# Mutating a minibinder against a bacterial copper-binding protein

Our target was a copper-binding protein from a Hyphomicrobiales bacterium, or possibly one domain of it.

The target sequence: MNRTNAFCAGMFFSVAALTLAAPAYAHHSHANVVEETIELSGTVKEFEWTNPHSWITLDVVNNETGAHQEWLLEARAPAQLLRRGWQRDSLKPGDVVSVTLRPLRSGGPGGLVRLITFPDGSKLQDEQRAPDR

The starting binder, a 93-residue minibinder: NPNIKFQVFIDSPDEVAFSIFKKLKDGNTLEIWINLHVEPDTQEILSYDLAVMILLPSGKSVIDPELAKEIKKAIKKIDTVEDLEKYLKELVQ

Folding the sequences together gives this model.
Amino acid sequence: MNRTNAFCAGMFFSVAALTLAAPAYAHHSHANVVEETIELSGTVKEFEWTNPHSWITLDVVNNETGAHQEWLLEARAPAQLLRRGWQRDSLKPGDVVSVTLRPLRSGGPGGLVRLITFPDGSKLQDEQRAPDR
Amino acid sequence: NPNIKFQVFIDSPDEVAFSIFKKLKDGNTLEIWINLHVEPDTQEILSYDLAVMILLPSGKSVIDPELAKEIKKAIKKIDTVEDLEKYLKELVQ
């Protein structure tokens, strides 16, 4: 669960375990994602509430093949999410949601969250604000 | 001070964040989070995104707009990451 130090370890594949979870959990920077958003529907598998970034694991089913694919989605830090109306329990395993996100340039199953829409139409936003200075 | 947890996160050469938790006498917790976009060579602060929250024991939270306003005012006079760190450490004493 230590995604917060991904920069220090993100360029090293130190473990034989291949998964997208370990060495590829570098911060999803602006350089690593495309500008255009896509929309996915899926089931929340995990919502990791942690610094410096929160993470959502989403199970997405390919409607044509029935195949499952896990998507790892980056959200902002807990305090930033709290200010935007999120809470630690805003997403729970089993929640079915639609997510608008900026996907990875690599084409891998991940990206930066922009918006989450629930079946009742309620929404959680993780949009970028103009920064102060 | 066992009531204060101060952490620094370096996401990339141009992105730094400070995370501060301070346990308050009323049982609440003050959280200060600031994400900085910085010039890598000089550590000059180019822009920031600040959140100041009061965390209740229940897990609910509220914004602290007055402390946020105070910090924003102070940052206008602070040029570098190092100086911001010093300010924040003194602020939460």

The site on the target included a loop carrying N51, P52 and H53, a helical stretch around A79 to R83, and a tail ending in P131, D132 and R133. The binder met it mainly with its strands. Nothing was measured in a lab: every structure and outcome here was computed.

At each step, a script mutated the best design so far, and the variant was compared with that design. Mutations always refer to the binder.

## E15K+Y48R+K60M+K76L

We began with four mutations. The binder's E15 hydrogen-bonded to target H27, and its Y48 lay against D132 and R133, with a backbone hydrogen bond to D132. Its K60 and K76 only grazed target Q87 and R133, respectively.

From what the model said, this set likely diminished binding greatly. No reliable pose emerged. An arginine beside target R133 may have been repelled, but the four effects could not be separated.

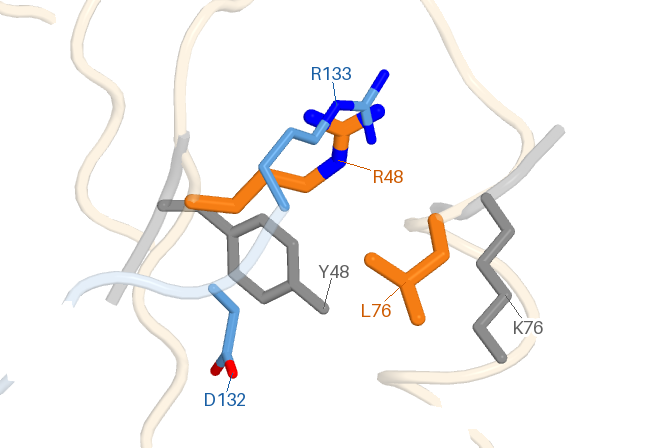
Y48R and K76L overlaid on the earlier pose near target D132 and R133, with old side chains in gray, new ones in orange and target residues in blue. Throughout, dashed lines are the polar contacts of just the one model drawn; the discussion ignores those that don't recur across predictions.

## K60L

Next came a single mutation on strand 5, where the lysine just brushed target Q87.

What K60L did, basically, was reduce predicted binding sharply. The model could not place the binder with confidence. So faint a contact does not explain the loss.

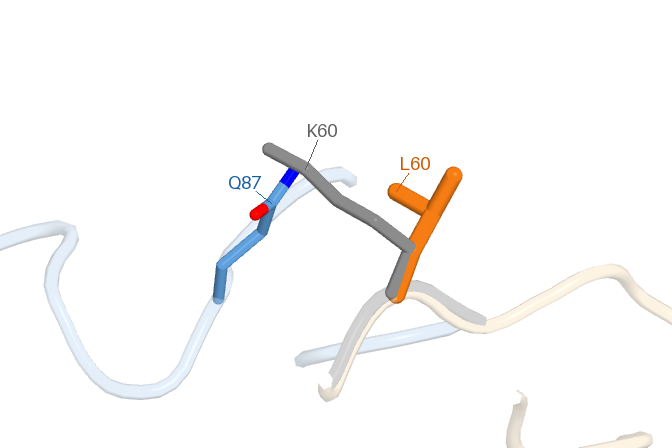
K60L overlaid on the earlier pose, near target Q87.

## F21Y+E31D+K60R+S61N

Here the binder's E31 rested on target A79 and its S61 on L82, while F21 and K60 lightly touched target N51 and Q87.

The binder bearing these mutations was predicted to stick far worse than the best design so far, and it had no dependable pose. Position 60 had changed again, but with its charge kept and three other mutations present, the cause stayed open.

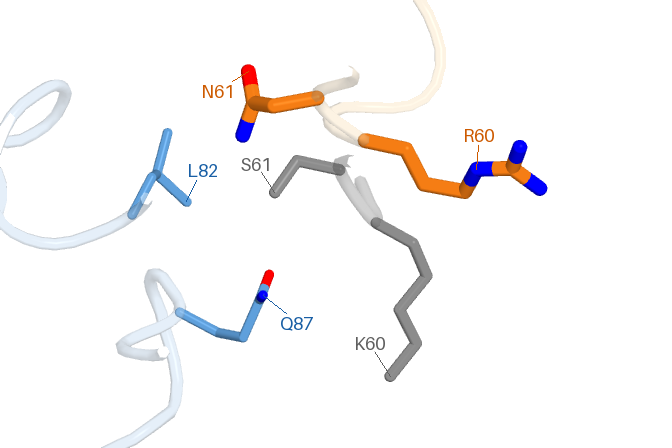
S61N and K60R, with target L82 and Q87.

## N35D+A51F

The binder's N35 was just within reach of target Q80. Its A51, on strand 4, sat against target A79 and R83.

Our annotation for this pair: predicted to bind much worse. No convincing complex formed. Phenylalanine may have been too bulky against the target helix, though the new charge at 35 could also have mattered.

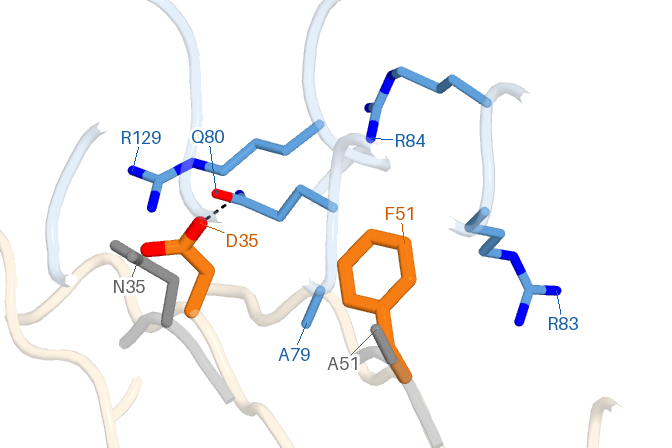
A51F and N35D, with target A79, Q80, R83, R84 and R129.

## L46Y

This leucine on strand 4 had only glancing contact with target R133.

Following L46Y, the binder was expected to hold the target less tightly. The tyrosine did no more than graze R133, the pose shifted, and binder Y48 lost its backbone hydrogen bond to target D132. The ring apparently disturbed the grip on the tail and offered nothing in return.

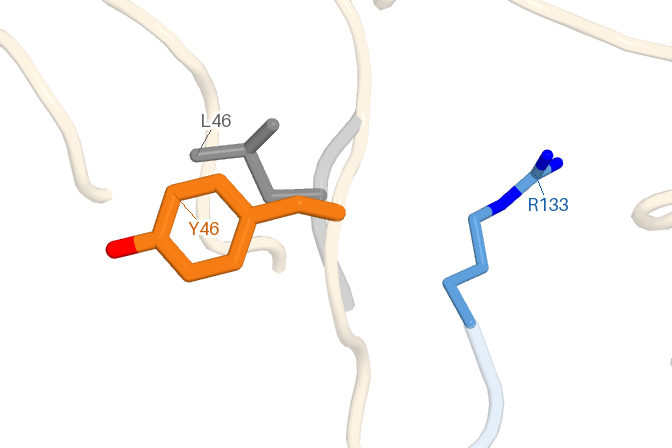
L46Y near target R133, with the old binder overlaid on the new pose.

## D49L

The binder's D49 hydrogen-bonded to target Q80 and formed salt bridges with R83 and R84.

The computed effect of D49L on binding was strongly negative. The binder took a different pose, with the leucine against target P78, A79 and L82. Leucine can neither pair with arginine's charge nor hydrogen-bond through its side chain, so the aspartate had probably been anchoring the original arrangement.

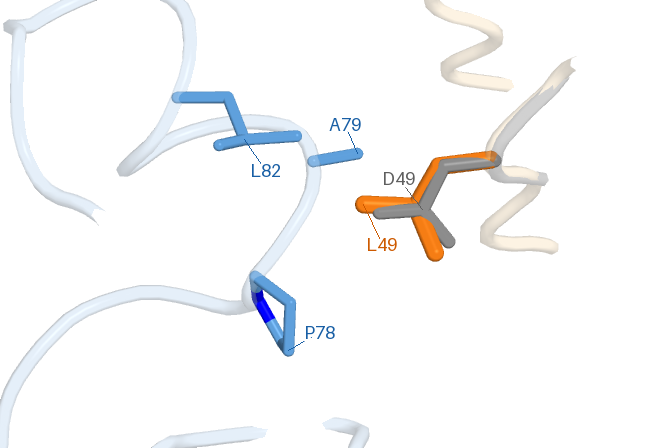
D49L with target P78, A79 and L82, the old binder overlaid on the new pose.

## I10E

On strand 1, the binder's I10 made marginal contact with target F7.

According to the model, I10E likely had no real effect on binding. The pose moved, and the glutamate found no lasting partner. This position seemed to contribute little, and we kept the isoleucine.

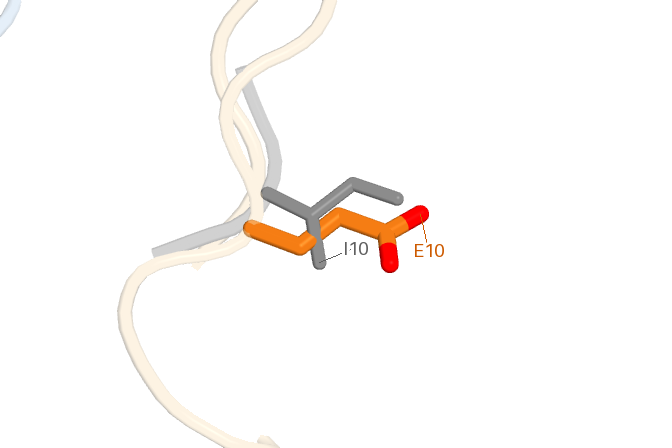
I10E, with no target residue close enough to be drawn.

## D11E+W33Y

The binder's D11 leaned on target H53 and hydrogen-bonded to it. Its W33 spread across target N51, P52, A77, A79 and Q80.

What this pair did was boost predicted binding, and it became the best design so far. E11 kept the bond to H53 and also reached P52. Y33 still covered A77, A79 and Q80, and gained a hydrogen bond to the backbone of P52. Elsewhere, binder D49 gained a salt bridge with target R76, and binder M53 met A79. The longer acid or the tyrosine's hydroxyl could have helped, but neither was isolated.

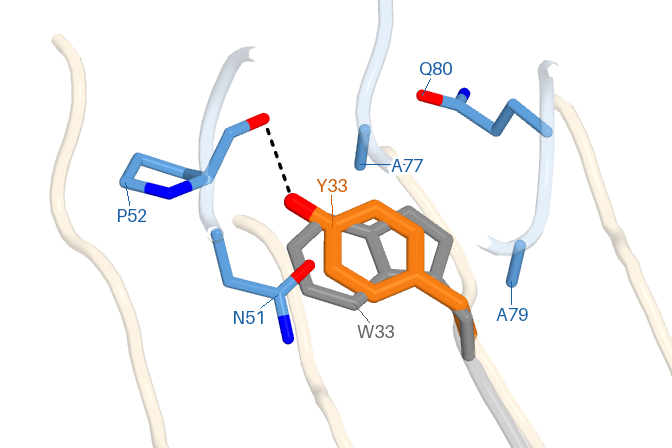
W33Y, with target N51, P52, A77, A79 and Q80.

## I45T+L46K+A51F+K72F

Three of these binder residues faced the target's tail: I45 lay against R133, L46 skimmed it, and K72 formed a salt bridge with D132. The fourth, A51, sat on target A79 and R83.

This variant was predicted to stick far worse than the best design so far, with no trustworthy pose. Phenylalanine at 72 could not keep the salt bridge, and A51F had now appeared in two large losses, though never alone.

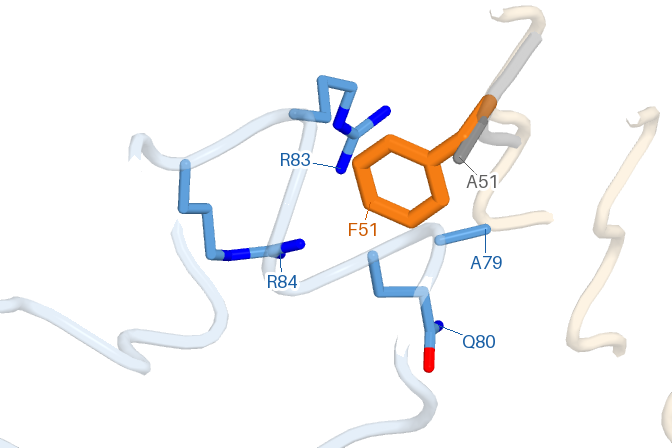
A51F overlaid on the earlier pose, with target A79, Q80, R83 and R84.

## M53E

The binder's M53, on strand 4, nestled against A79, L82 and R83 of the target helix.

We annotated M53E as predicted to bind better, and carried it forward. The pose shifted, and the glutamate lay against target W49 and hydrogen-bonded to it. Binder E31 traded its contact with A79 for a salt bridge with target R88, and binder F18 gained a backbone hydrogen bond to N51. Binder Y33 gave up its bond to P52 and met W49, while E11 stopped leaning on H53.

A carboxylate can accept a hydrogen bond from tryptophan's ring NH, so it plausibly helped settle the binder into this new position.

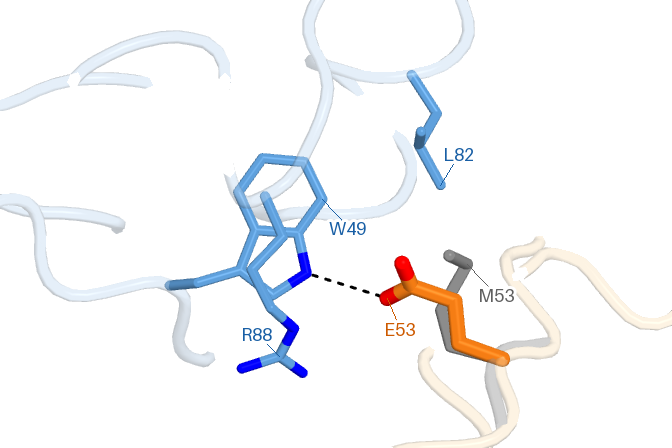
M53E with target W49, L82 and R88, the old binder overlaid on the new pose.

## E11D

The binder's E11 now touched target H27 and P52 and hydrogen-bonded to H53.

Following E11D, the binder was expected to hold about as tightly as the best design so far, so E11 stayed. The aspartate kept that bond and contacted target H28, P52 and H53, and binder S12 also met H28. Either acid seemed able to reach the histidine.

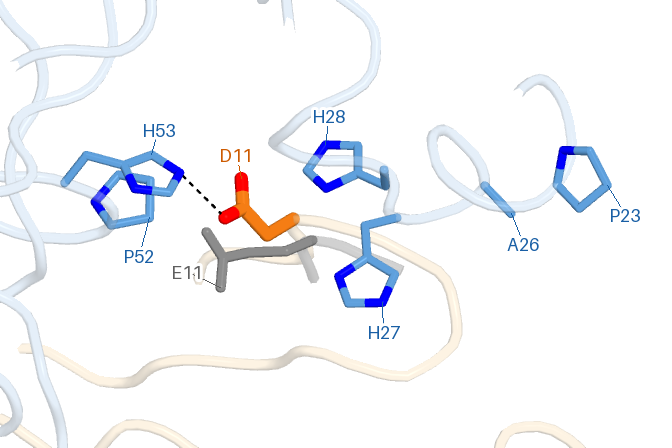
E11D, with target H27, H28, P52 and H53.

## Y33A

By this step, the binder's Y33 lay against target W49, N51 and P78.

The predicted effect of Y33A on binding was heavily negative. The alanine reached only A79, and the pose shifted. Binder F9 and S19 lost their contacts with target N51, and N35 lost Q80. A large ring here probably filled the space between the target's loop and helix, steadying the neighbouring contacts.

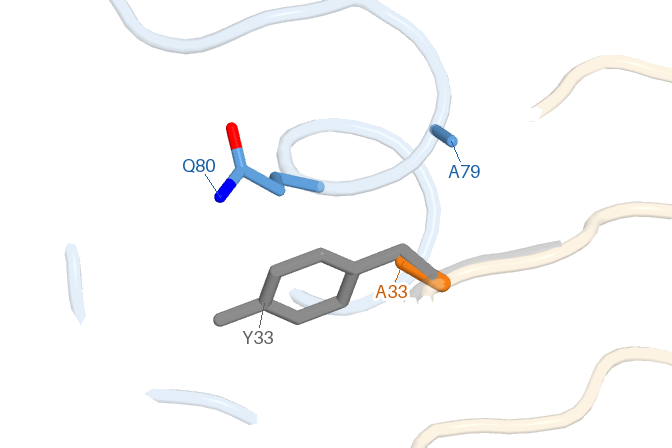
Y33A with target A79 and Q80, the old binder overlaid on the new pose.

## I63V

The binder's I63, on strand 5, rested on target L82.

From what the model said, I63V likely left binding about the same, and it was not kept. The shorter valine had no consistent contact, the pose shifted, and binder E11 again leaned on target H53. The contact with L82 appeared dispensable.

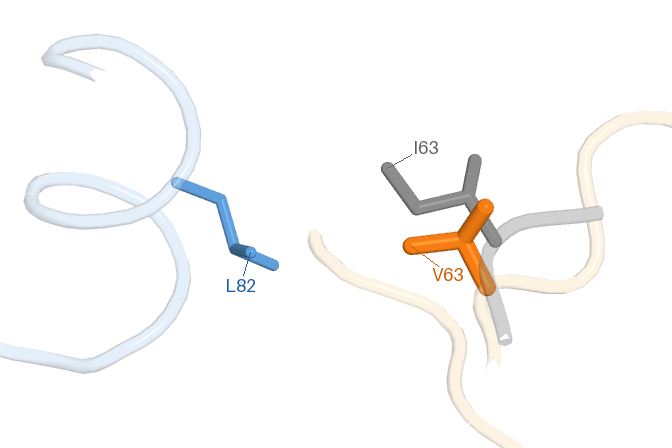
I63V, with target L82.

## E31Y

The binder's E31, on strand 3, formed a salt bridge with target R88.

What E31Y did was cut predicted binding severely, leaving no credible pose. Tyrosine removed the negative charge and added bulk, and either could have been responsible.

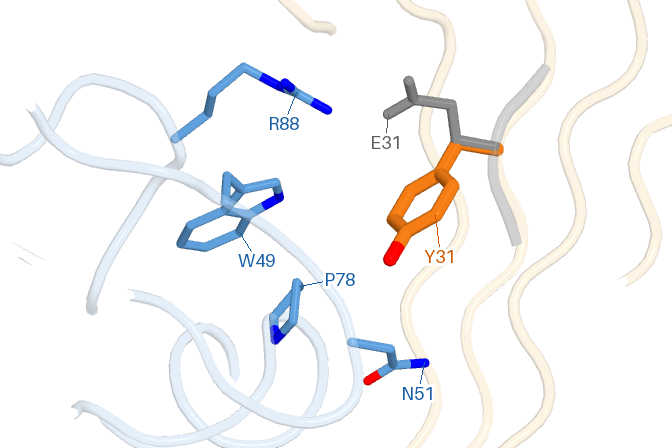
E31Y overlaid on the earlier pose, with target W49, N51, P78 and R88.

## E11D+Y33W+L56K+K76Y

The binder's E11 contacted target H27, P52 and H53, and its Y33 covered W49, N51 and P78. Its L56 had no regular partner, and K76 only brushed target R133.

The binder bearing all four was predicted to stick better, and became the best design so far. In a shifted pose, D11 kept the hydrogen bond to H53, and W33 added target T50 to the tyrosine's contacts. K56 still had no regular partner, and Y76 merely skimmed R133. Since E11D alone had been neutral, the broader ring at 33 was a plausible contributor, but no variant isolated it.

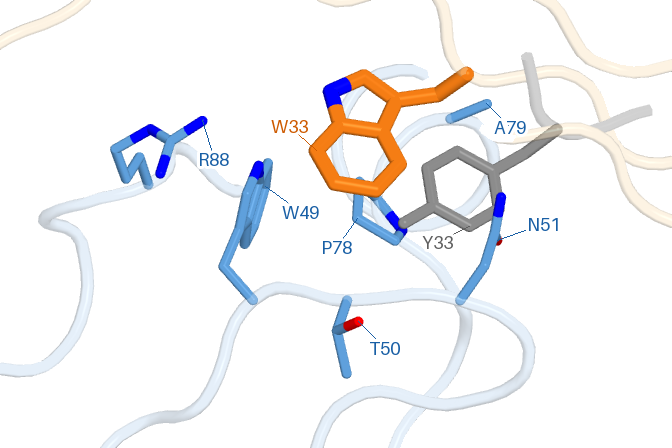
Y33W, with target W49, T50, N51, P78, A79 and R88.

## I45G+D49L

The binder's I45 lay against target R133 and hydrogen-bonded to it through the backbone. Its D49 contacted target A79, Q80 and R83, forming a salt bridge with R83.

Our annotation here: predicted to bind far worse. The glycine lost hold of the target, and the leucine touched only Q80. As the pose shifted, binder N35 lost target N51 and Q80, and S61 lost its hydrogen bond to R88. New contacts, binder A17 with P52 and E39 with R133, evidently did not compensate. This echoed D49L alone, though I45G may have added to the damage.

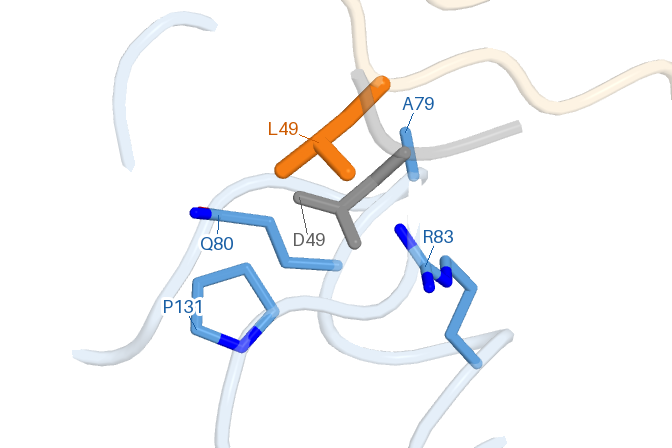
D49L, with target A79, Q80, R83 and P131.

## I4T+Q43G+E53M+Y76K

The binder's I4 and Q43 had no persistent contacts, and Y76 grazed target R133. Its E53 touched target W49 and L82, hydrogen-bonded to W49 and formed a salt bridge with R88.

Following these mutations, the binder was expected to hold far less tightly. The methionine lay on L82 and R83, with neither polar link, while the other three positions gained no contacts. The pose shifted, separating binder S61 from target R88 and I63 from L82. Losing E53 was the likeliest cause given its earlier gain, though it was not the only change.

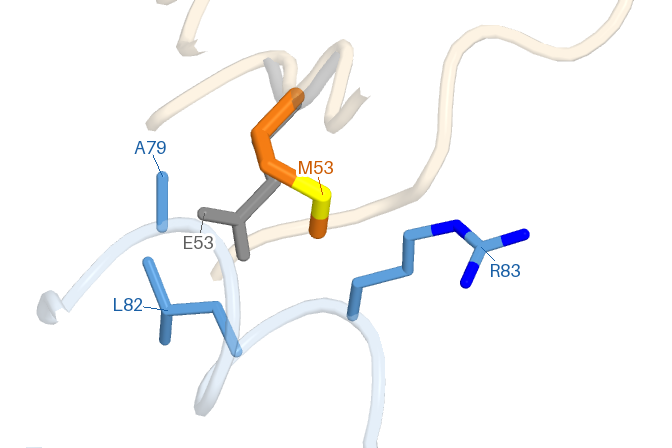
E53M with target A79, L82 and R83, the old binder overlaid on the new pose.

## D49E+E53F

These mutations changed two acids on the binder's strand 4. D49 paired with target R83, while E53 bonded to W49 and R88.

The modelled effect on binding was strongly negative, and no reliable pose was found. Phenylalanine could not replace the glutamate's hydrogen bond or salt bridge. The longer acid at 49 might also have fitted poorly, but was never tried alone.

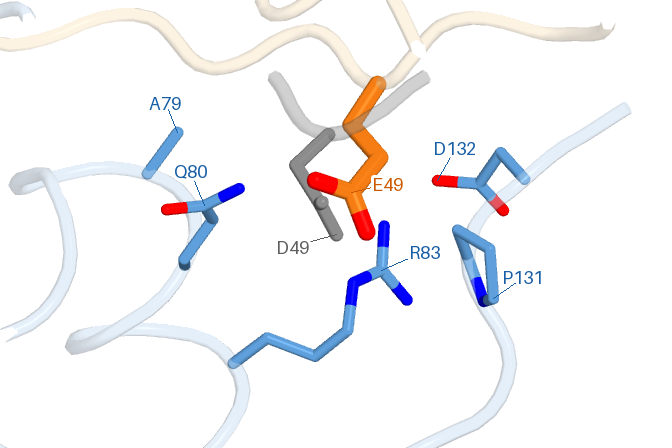
D49E overlaid on the earlier pose, with target A79, Q80, R83, P131 and D132.

## What this target wants from a binder

The best design overall came from E11D+Y33W+L56K+K76Y: NPNIKFQVFIDSPDEVAFSIFKKLKDGNTLEIWINLHVEPDTQEILSYDLAVEILKPSGKSVIDPELAKEIKKAIYKIDTVEDLEKYLKELVQ

It had a confidently modelled interface and was predicted to bind far better than the start. Because positions 11 and 33 had returned to their original residues, the net mutations were just M53E+L56K+K76Y.

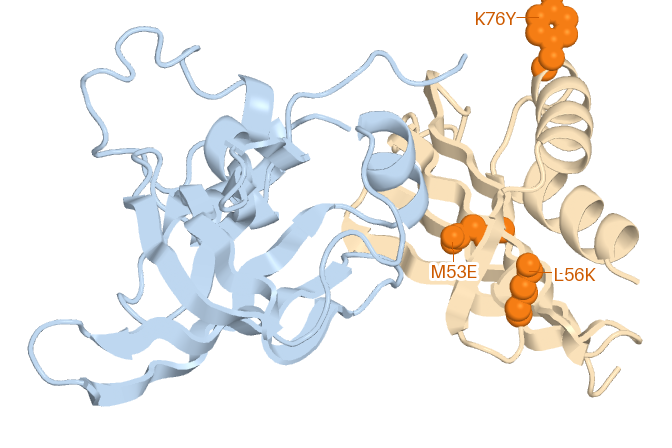
The final complex, with the target in pale blue, the binder in pale orange and side chains that differ from the start as orange spheres.

The predictions favored acids facing the target's arginines: binder D49 against R83, and E31 and E53 against R88, with E53 also bonding to target W49. They favored a large aromatic, tryptophan or tyrosine, at binder position 33, between the target's loop and helix. Either acid served at 11, opposite target H53.

The favored designs also held the target's tail, with binder Y48 and K72 on D132 and I45 on R133. Binder positions 10 and 63 tolerated the mutations tried.

The predictions disfavored hydrophobic or aromatic replacements for the acids at 31, 49 and 53, alanine at 33, tyrosine at 46 and, for reasons the contacts left unclear, leucine at 60. Keeping position 51 small looked prudent, although that evidence, like the evidence at 53 for phenylalanine, came only from combined mutations.